# Annotated Mutants of a Minibinder for a Stenotrophomonas Transcriptional Regulator

The target was a transcriptional regulator from *Stenotrophomonas*.

Target sequence: MLDNAQTDPTPSSTPPDAAGNTAHKTTFELLELAARFRHPAAVAALLEACIIESNGDAQIIARTLAAIVHAQGVRDFSQRSGVSCRQLRRELTGRRPAQFATVLQVTRTLGLSLHLTATGRDG

Starting minibinder: SPEKLSKEEKLDIYYSFKKYLIIQKEIVKKAKAAGEEDVEDGNELIESLKQLIELMKRIIRKA

The two are predicted to dock like this:
Amino acid sequence: MLDNAQTDPTPSSTPPDAAGNTAHKTTFELLELAARFRHPAAVAALLEACIIESNGDAQIIARTLAAIVHAQGVRDFSQRSGVSCRQLRRELTGRRPAQFATVLQVTRTLGLSLHLTATGRDG
Amino acid sequence: SPEKLSKEEKLDIYYSFKKYLIIQKEIVKKAKAAGEEDVEDGNELIESLKQLIELMKRIIRKA
Repeated sequence: MLDNAQTDPTPSSTPPDAAGNTAHKTTFELLELAARFRHPAAVAALLEACIIESNGDAQIIARTLAAIVHAQGVRDFSQRSGVSCRQLRRELTGRRPAQFATVLQVTRTLGLSLHLTATGRDG
Repeated sequence: SPEKLSKEEKLDIYYSFKKYLIIQKEIVKKAKAAGEEDVEDGNELIESLKQLIELMKRIIRKA
């Protein structure tokens, strides 16, 4: 579980110094952001803001989901969602249209439920 | 029901994704330099991050 999915054996056997610490610190900060979004309400608020600002554009919404999924770790997310890494990468970034089933599986894994509100019944 | 993101939270998210974009660009650059042919998934993530960052800019300016 704690094993790095991308295990890069290659370039340096030792971590870089100050410049490398900046890159490592940035990765750590992104993991902290992903940890904050373990709360489904925060993910929903971000997605809602993006949906409103994009006027419901499907590609923008899918790419927002892609950014969130990748920040959490795509291989771990694939195991939790049952959606293959290939499918996640290709459907959410727009290399192919996202299937509705994929969106449902992704949002469910993020801890979200999709609900519809009829126009004119808000009040 | 979802709570609204505060301006501070929006800025934190925005800067975090800007930093993530820098990291992803370096990963793709190194992969190309190492002769890896299939960096398309990395390029697609870069485009997704750019799009989200621009969207977040608009959201923050309206807040």

No binding was measured for anything described here; every structure and every effect is a computed prediction.

## 1. Phe17→Leu/Gln51→Ala

Phe17→Leu/Gln51→Ala was predicted to weaken affinity for the target severely compared with the starting design, which stayed the current lead. Phe17, on the binder's first helix, had packed against target Leu33 and Ala67; Leu17 kept only a faint touch on Leu33. On the second helix, Gln51 had rested on target Ile60, whereas Ala51 made only slight contact with Arg63. Tyr20 of the binder also lost its hydrogen bond to the backbone of target His70. Both replacements shortened a side chain, so lost contact area probably contributed, though the two effects cannot be separated.

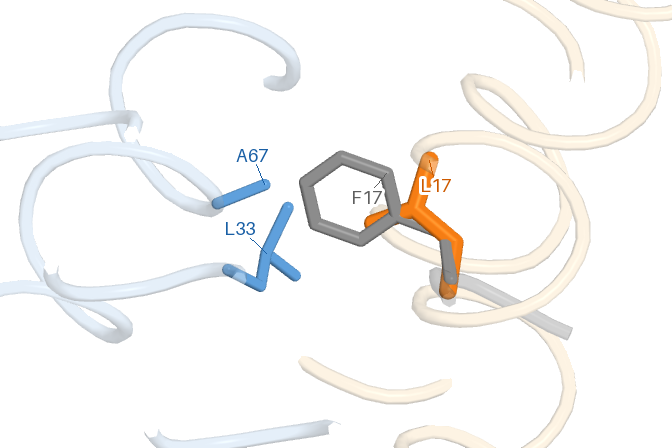
Phe17→Leu near target residues Leu33 and Ala67, with the old side chain in gray, the new one in orange and the target in blue. Only one of the repeated predictions is pictured each time, with dashes for its possible hydrogen bonds; the text counts only contacts that most of the models share.

## 2. Lys19→Arg/Ile59→Glu

Swapping in Lys19→Arg/Ile59→Glu was predicted to leave a far weaker binder of the target, and the current lead was kept. Lys19, on helix 1, had only grazed target Glu29. Ile59, near the end of helix 2, had packed against target Ala49, Cys50 and Glu53. The model could not place the mutant reliably, so its new contacts cannot be read. A likely problem was Glu59, which put a negative charge where a greasy side chain had been, close to the target's own acidic Glu53.

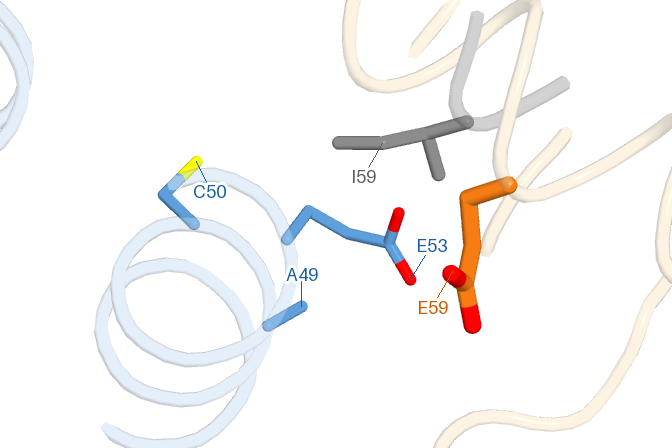
Ile59→Glu beside target residues Ala49, Cys50 and Glu53.

## 3. Glu3→Pro/Glu40→Lys

With Glu3→Pro/Glu40→Lys, the binder was predicted to hold the target about as firmly as before, so the current lead did not change. Residue 3, in the N-terminal loop, touched target Ala45 lightly both before and after. Glu40, at the start of helix 2, had packed on target Arg95. Lys40 still packed there, despite bringing one positive charge near another. Perhaps the long, flexible lysine kept useful contact while its charge remained tolerable.

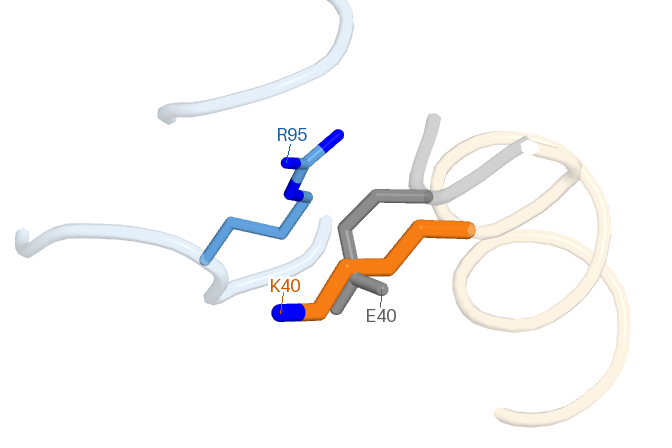
Glu40→Lys facing target residue Arg95.

## 4. Leu5→Lys/Leu45→Phe

Leu5→Lys/Leu45→Phe was predicted to weaken affinity for the target by a large margin, leaving the current lead in place. Leu5, in the N-terminal loop, had packed against target Ala45 and Leu46, while Leu45, on helix 2, had covered target His70. No trustworthy arrangement emerged for the mutant, so neither new side chain's contacts can be judged. Lys5 placed a charge in a greasy contact, a plausible source of trouble, but this mutant alone could not say which replacement mattered.

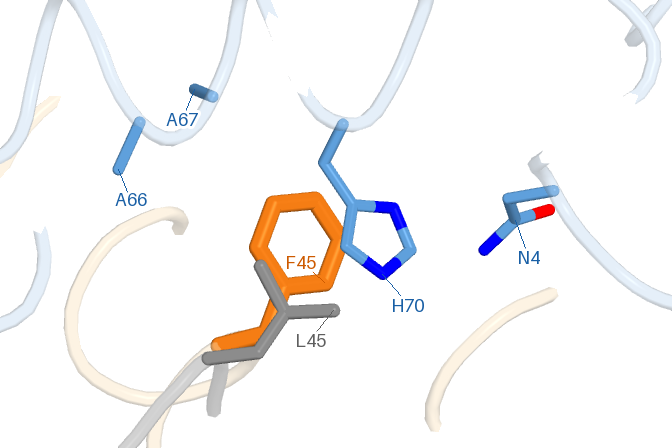
Leu45→Phe near target residues Asn4, Ala66, Ala67 and His70.

## 5. Leu52→Asp/Met56→Tyr

Swapping in Leu52→Asp/Met56→Tyr was predicted to leave a much weaker binder of the target, and the current lead stood. Both positions lie on helix 2. Leu52 had brushed target Cys50, Thr64 and Ala67, and Met56 had packed on target Leu46. The mutant's predicted placement was too uncertain to give new contacts. Asp52 would have brought a charge into a mostly nonpolar setting, which may have been costly; the contribution of the bulkier, more polar Tyr56 remained unclear.

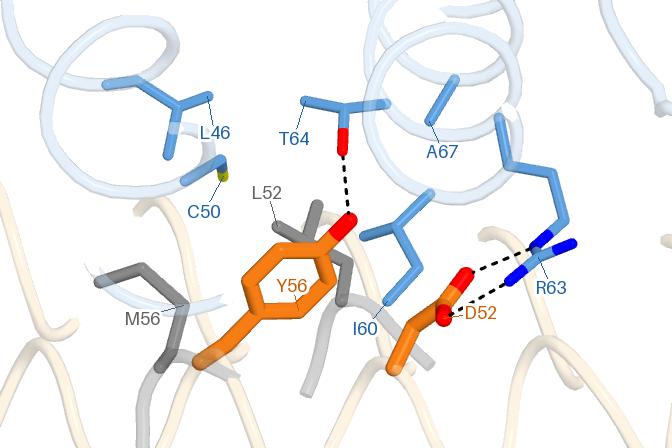
Leu52→Asp and Met56→Tyr, with target residues Leu46, Cys50, Ile60, Arg63, Thr64 and Ala67.

## 6. Ser16→Leu/Lys62→Gly

With Ser16→Leu/Lys62→Gly, the binder was predicted to hold the target less firmly, so the current lead was retained. On helix 1, Leu16 packed on target Leu33, just as Ser16 had. At the far end of helix 2, however, Lys62 had formed a salt bridge with target Glu53, and Gly62 made no lasting contact. Binder Phe17 also shifted from target Leu33 and Ala67 to Leu46. Loss of the charge pair offers one likely reason, since glycine has no side chain to replace it.

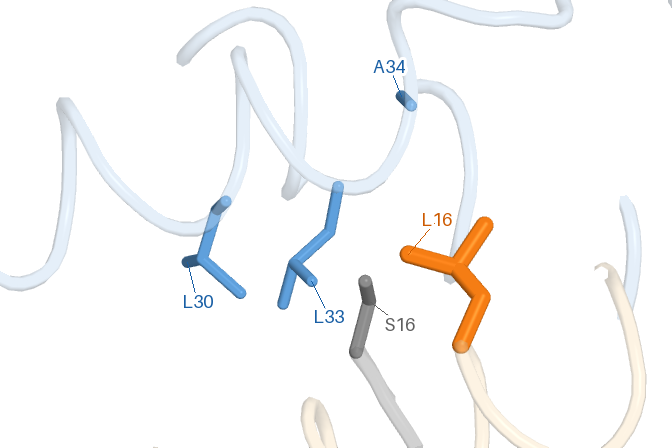
Ser16→Leu near target residues Leu30, Leu33 and Ala34.

## 7. Leu49→Tyr/Gln51→Phe

Leu49→Tyr/Gln51→Phe was predicted to leave affinity for the target nearly as it was, and the current lead carried on unchanged. On helix 2, Tyr49 packed on target Ala67, which Leu49 had only skimmed. Phe51 kept the contact with target Ile60 and added Arg63. Elsewhere, binder Phe17 lost target Leu33, and Tyr20 lost both its packing and its hydrogen bond at His70. The larger aromatic side chains gained surface, but those losses may have offset it.

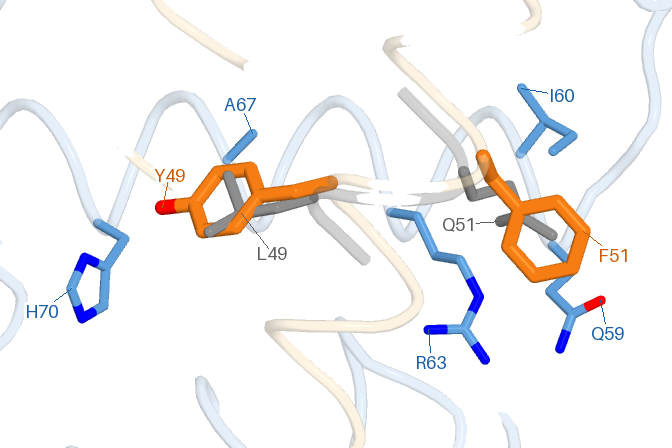
Leu49→Tyr and Gln51→Phe around target residues Gln59, Ile60, Arg63, Ala67 and His70.

## 8. Lys19→Ser/Glu40→Phe

Swapping in Lys19→Ser/Glu40→Phe was predicted to leave a far weaker binder of the target, so the current lead survived. Lys19, on helix 1, had made only a marginal contact with target Glu29, and Ser19 made none that lasted. On helix 2, Phe40 scarcely met target Arg95, where Glu40 had packed well. Phenylalanine could not offer glutamate's opposite charge to that arginine. Even so, these modest contact changes do not fully explain so large a predicted loss.

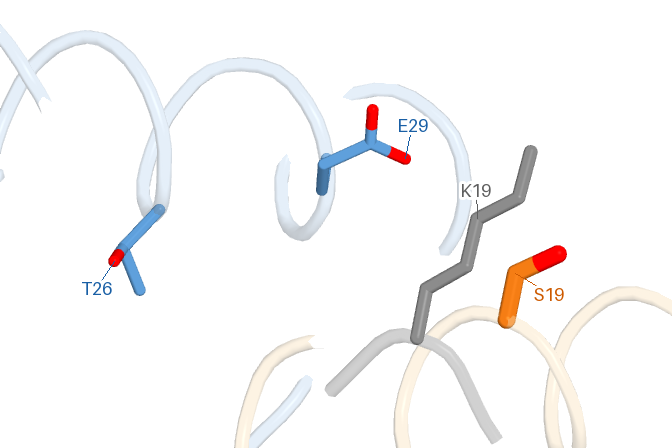
Lys19→Ser near target residues Thr26 and Glu29.

## 9. Ile23→Val/Glu44→Asp

With Ile23→Val/Glu44→Asp, the binder was predicted to hold the target more firmly, and both replacements were carried forward in a new current lead. On helix 1, Ile23 had packed on target Thr26; the smaller Val23 lightly touched Glu29 and Leu30 instead. On helix 2, Glu44 had paired with target Arg63 and packed on Thr93 and Arg95. Asp44 kept Thr93 and formed its salt bridge with Arg95, while binder Asp41 gained one with target Arg90. The rearranged charge pairs may have helped.

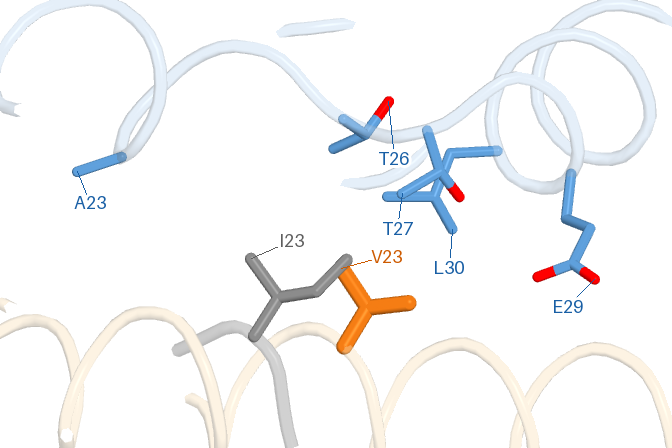
Ile23→Val near target residues Ala23, Thr26, Thr27, Glu29 and Leu30.

## 10. Glu3→Arg/Leu45→Phe

Glu3→Arg/Leu45→Phe was predicted to improve affinity for the target, and both replacements joined the current lead. In the N-terminal loop, Arg3 made only light contacts with target Ala41, Ala42 and Ala45, much as Glu3 had with Ala41 and Ala45. On helix 2, Leu45 had packed on target His70 alone; Phe45 covered Ala66, Ala67 and His70. The broader aromatic side chain plausibly supplied much of the gain, although Arg3 was never tested separately.

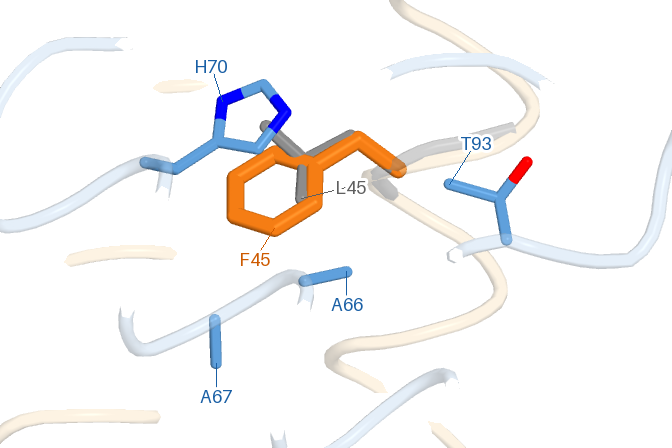
Leu45→Phe beside target residues Ala66, Ala67, His70 and Thr93, with the old binder laid onto the new pose.

## 11. Phe17→Tyr/Glu40→Met/Ile59→Leu

Swapping in Phe17→Tyr/Glu40→Met/Ile59→Leu was predicted to leave a drastically weaker binder of the target, and the current lead was kept. In that lead, Phe17 packed on target Leu33, Phe37 and Ala67; Glu40 formed a salt bridge with Arg95; and Ile59 packed on Ala49, Cys50 and Glu53. The mutant's pose was unreliable, hiding any replacement contacts. Tyr17 added a polar hydroxyl to a greasy contact, and Met40 removed a charge, so either could have contributed.

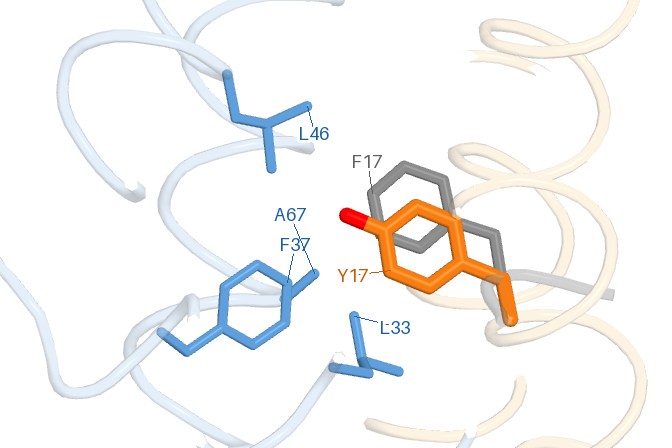
Phe17→Tyr among target residues Leu33, Phe37, Leu46 and Ala67.

## 12. Glu40→Asp/Lys57→Leu

With Glu40→Asp/Lys57→Leu, the binder was predicted to hold the target less firmly, leaving the current lead unchanged. On helix 2, Asp40 preserved the salt bridge with target Arg95 but lost the packing that Glu40 had supplied, perhaps because its side chain is shorter. Residue 57 had no steady target contact in either form. Binder Ser48 and Gln51 also lost hydrogen bonds, to target Arg63 and Gln59 respectively.

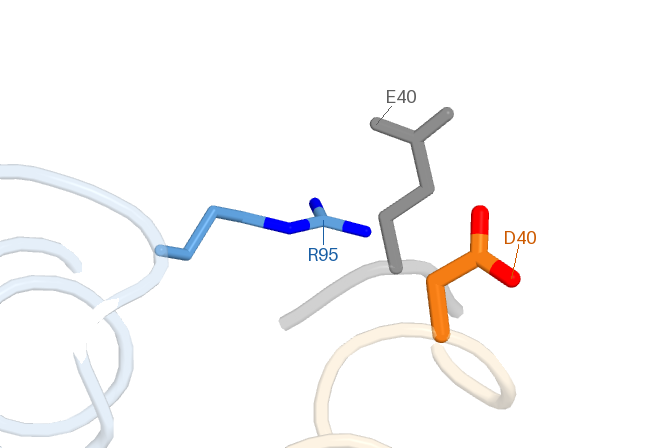
Glu40→Asp facing target residue Arg95.

## 13. Tyr15→Met/Phe45→Thr

Tyr15→Met/Phe45→Thr was predicted to weaken affinity for the target, so the current lead remained. On helix 1, Tyr15 had packed on target Pro9, but Met15 found no steady partner. On helix 2, Phe45 had covered target Ala66, Ala67 and His70; Thr45 kept only His70. The whole binder also shifted, and Asp41 exchanged its salt bridge with target Arg90 for one with Arg89. The smaller, more polar Thr45 probably gave up useful greasy contact.

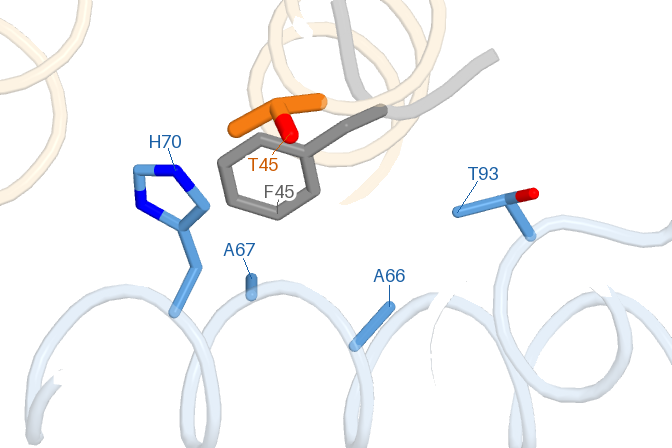
Phe45→Thr near target residues Ala66, Ala67, His70 and Thr93.

## 14. Tyr20→Met/Ser48→Ala/Leu55→Val

Swapping in Tyr20→Met/Ser48→Ala/Leu55→Val was predicted to leave a stronger binder of the target, and all three replacements entered the current lead. On helix 1, Tyr20 had packed on target Leu30, Leu33 and His70 and hydrogen-bonded to the His70 backbone. Met20 gave up that bond but packed on Leu33, Ala67, His70 and Ala71. On helix 2, Ala48 still packed on target Arg63 without Ser48's hydrogen bond, while Val55 exchanged Cys50 for Ile60 and kept Glu53. Greasy contact may have outweighed the lost polar bonds, but the three effects were not separated.

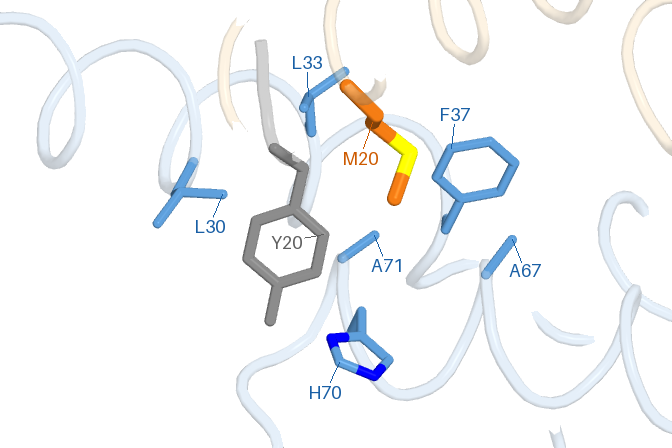
Tyr20→Met among target residues Leu30, Leu33, Phe37, Ala67, His70 and Ala71.

## 15. Ile13→Tyr/Glu40→Arg

With Ile13→Tyr/Glu40→Arg, the binder was predicted to hold the target about equally firmly, so the current lead was not replaced. On helix 1, Tyr13 kept Ile13's packing on target Phe37 and Leu46, then added Arg36 and a hydrogen bond to its backbone. On helix 2, Arg40 lost Glu40's salt bridge with target Arg95 and set like charges close together, yet still packed there. The gains at position 13 may have balanced the poorer charge match.

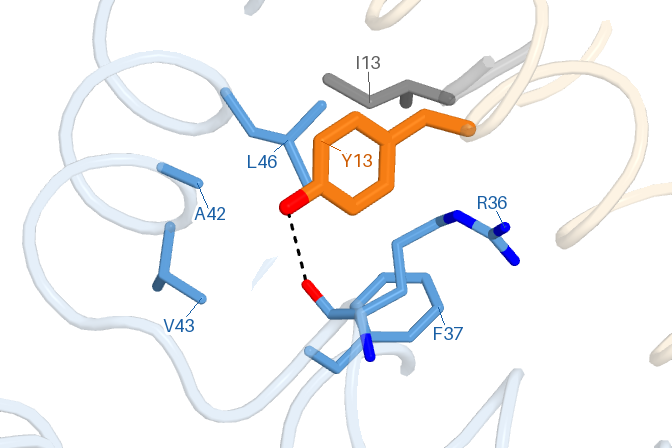
Ile13→Tyr around target residues Arg36, Phe37, Ala42, Val43 and Leu46.

## 16. Leu5→Glu/Phe45→Leu

Leu5→Glu/Phe45→Leu was predicted to weaken affinity for the target, and the current lead held its place. In the N-terminal loop, Glu5 kept target Ala45 but lost Leu46. On helix 2, Leu45 retained only His70 from a patch in which Phe45 had also covered Ala66, Ala67 and Thr93. Binder Pro2 lost its packing on target Ala44 and Glu48 as well. A charge at position 5 and a smaller side chain at 45 both plausibly reduced greasy contact.

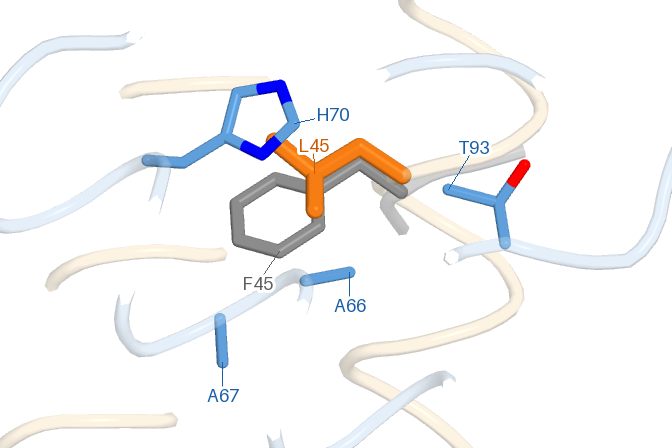
Phe45→Leu beside target residues Ala66, Ala67, His70 and Thr93.

## The final design

The overall best was the lead established by Tyr20→Met/Ser48→Ala/Leu55→Val, which also carried Glu3→Arg, Ile23→Val, Glu44→Asp and Leu45→Phe. It was predicted to bind far better than the starting design.

Final minibinder: SPRKLSKEEKLDIYYSFKKMLIVQKEIVKKAKAAGEEDVEDGNDFIEALKQLIEVMKRIIRKA

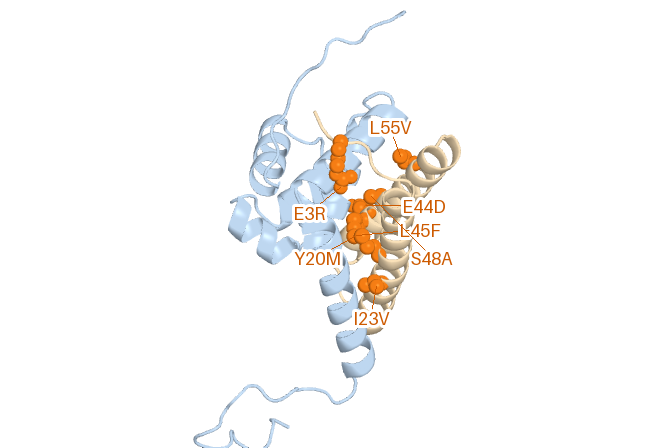
The whole final complex, with the target in pale blue, the binder in pale orange and the side chains that differ from the start shown as orange spheres.

## What this target wants from a binder

The predictions favored a greasy face bordered by well-placed charges. On the binder's first helix, Phe17 met target Phe37 and Ala67, and Met20 spread over Leu33, Ala67, His70 and Ala71. Leucine and tyrosine at position 17 both appeared only in much weaker mutants. On the second helix, position 45 favored phenylalanine against target Ala66, Ala67, His70 and Thr93, while Ile59 suited Ala49, Cys50 and Glu53. Leu5 was best left greasy: lysine and glutamate there both accompanied losses.

Around the edge, the favored design used acidic Asp41 and Asp44 toward target Arg90 and Arg95, and basic Arg58 and Lys62 toward Glu53. Position 40 favored a long side chain able to pack on Arg95; glutamate also paired with it, but lysine and arginine were tolerated in their combinations.

The predictions advise against charges within the greasy contacts, notably at positions 5, 52 and 59, and against trimming Phe17 or Phe45. Since every mutant combined replacements, these remain guides to single positions, not proof.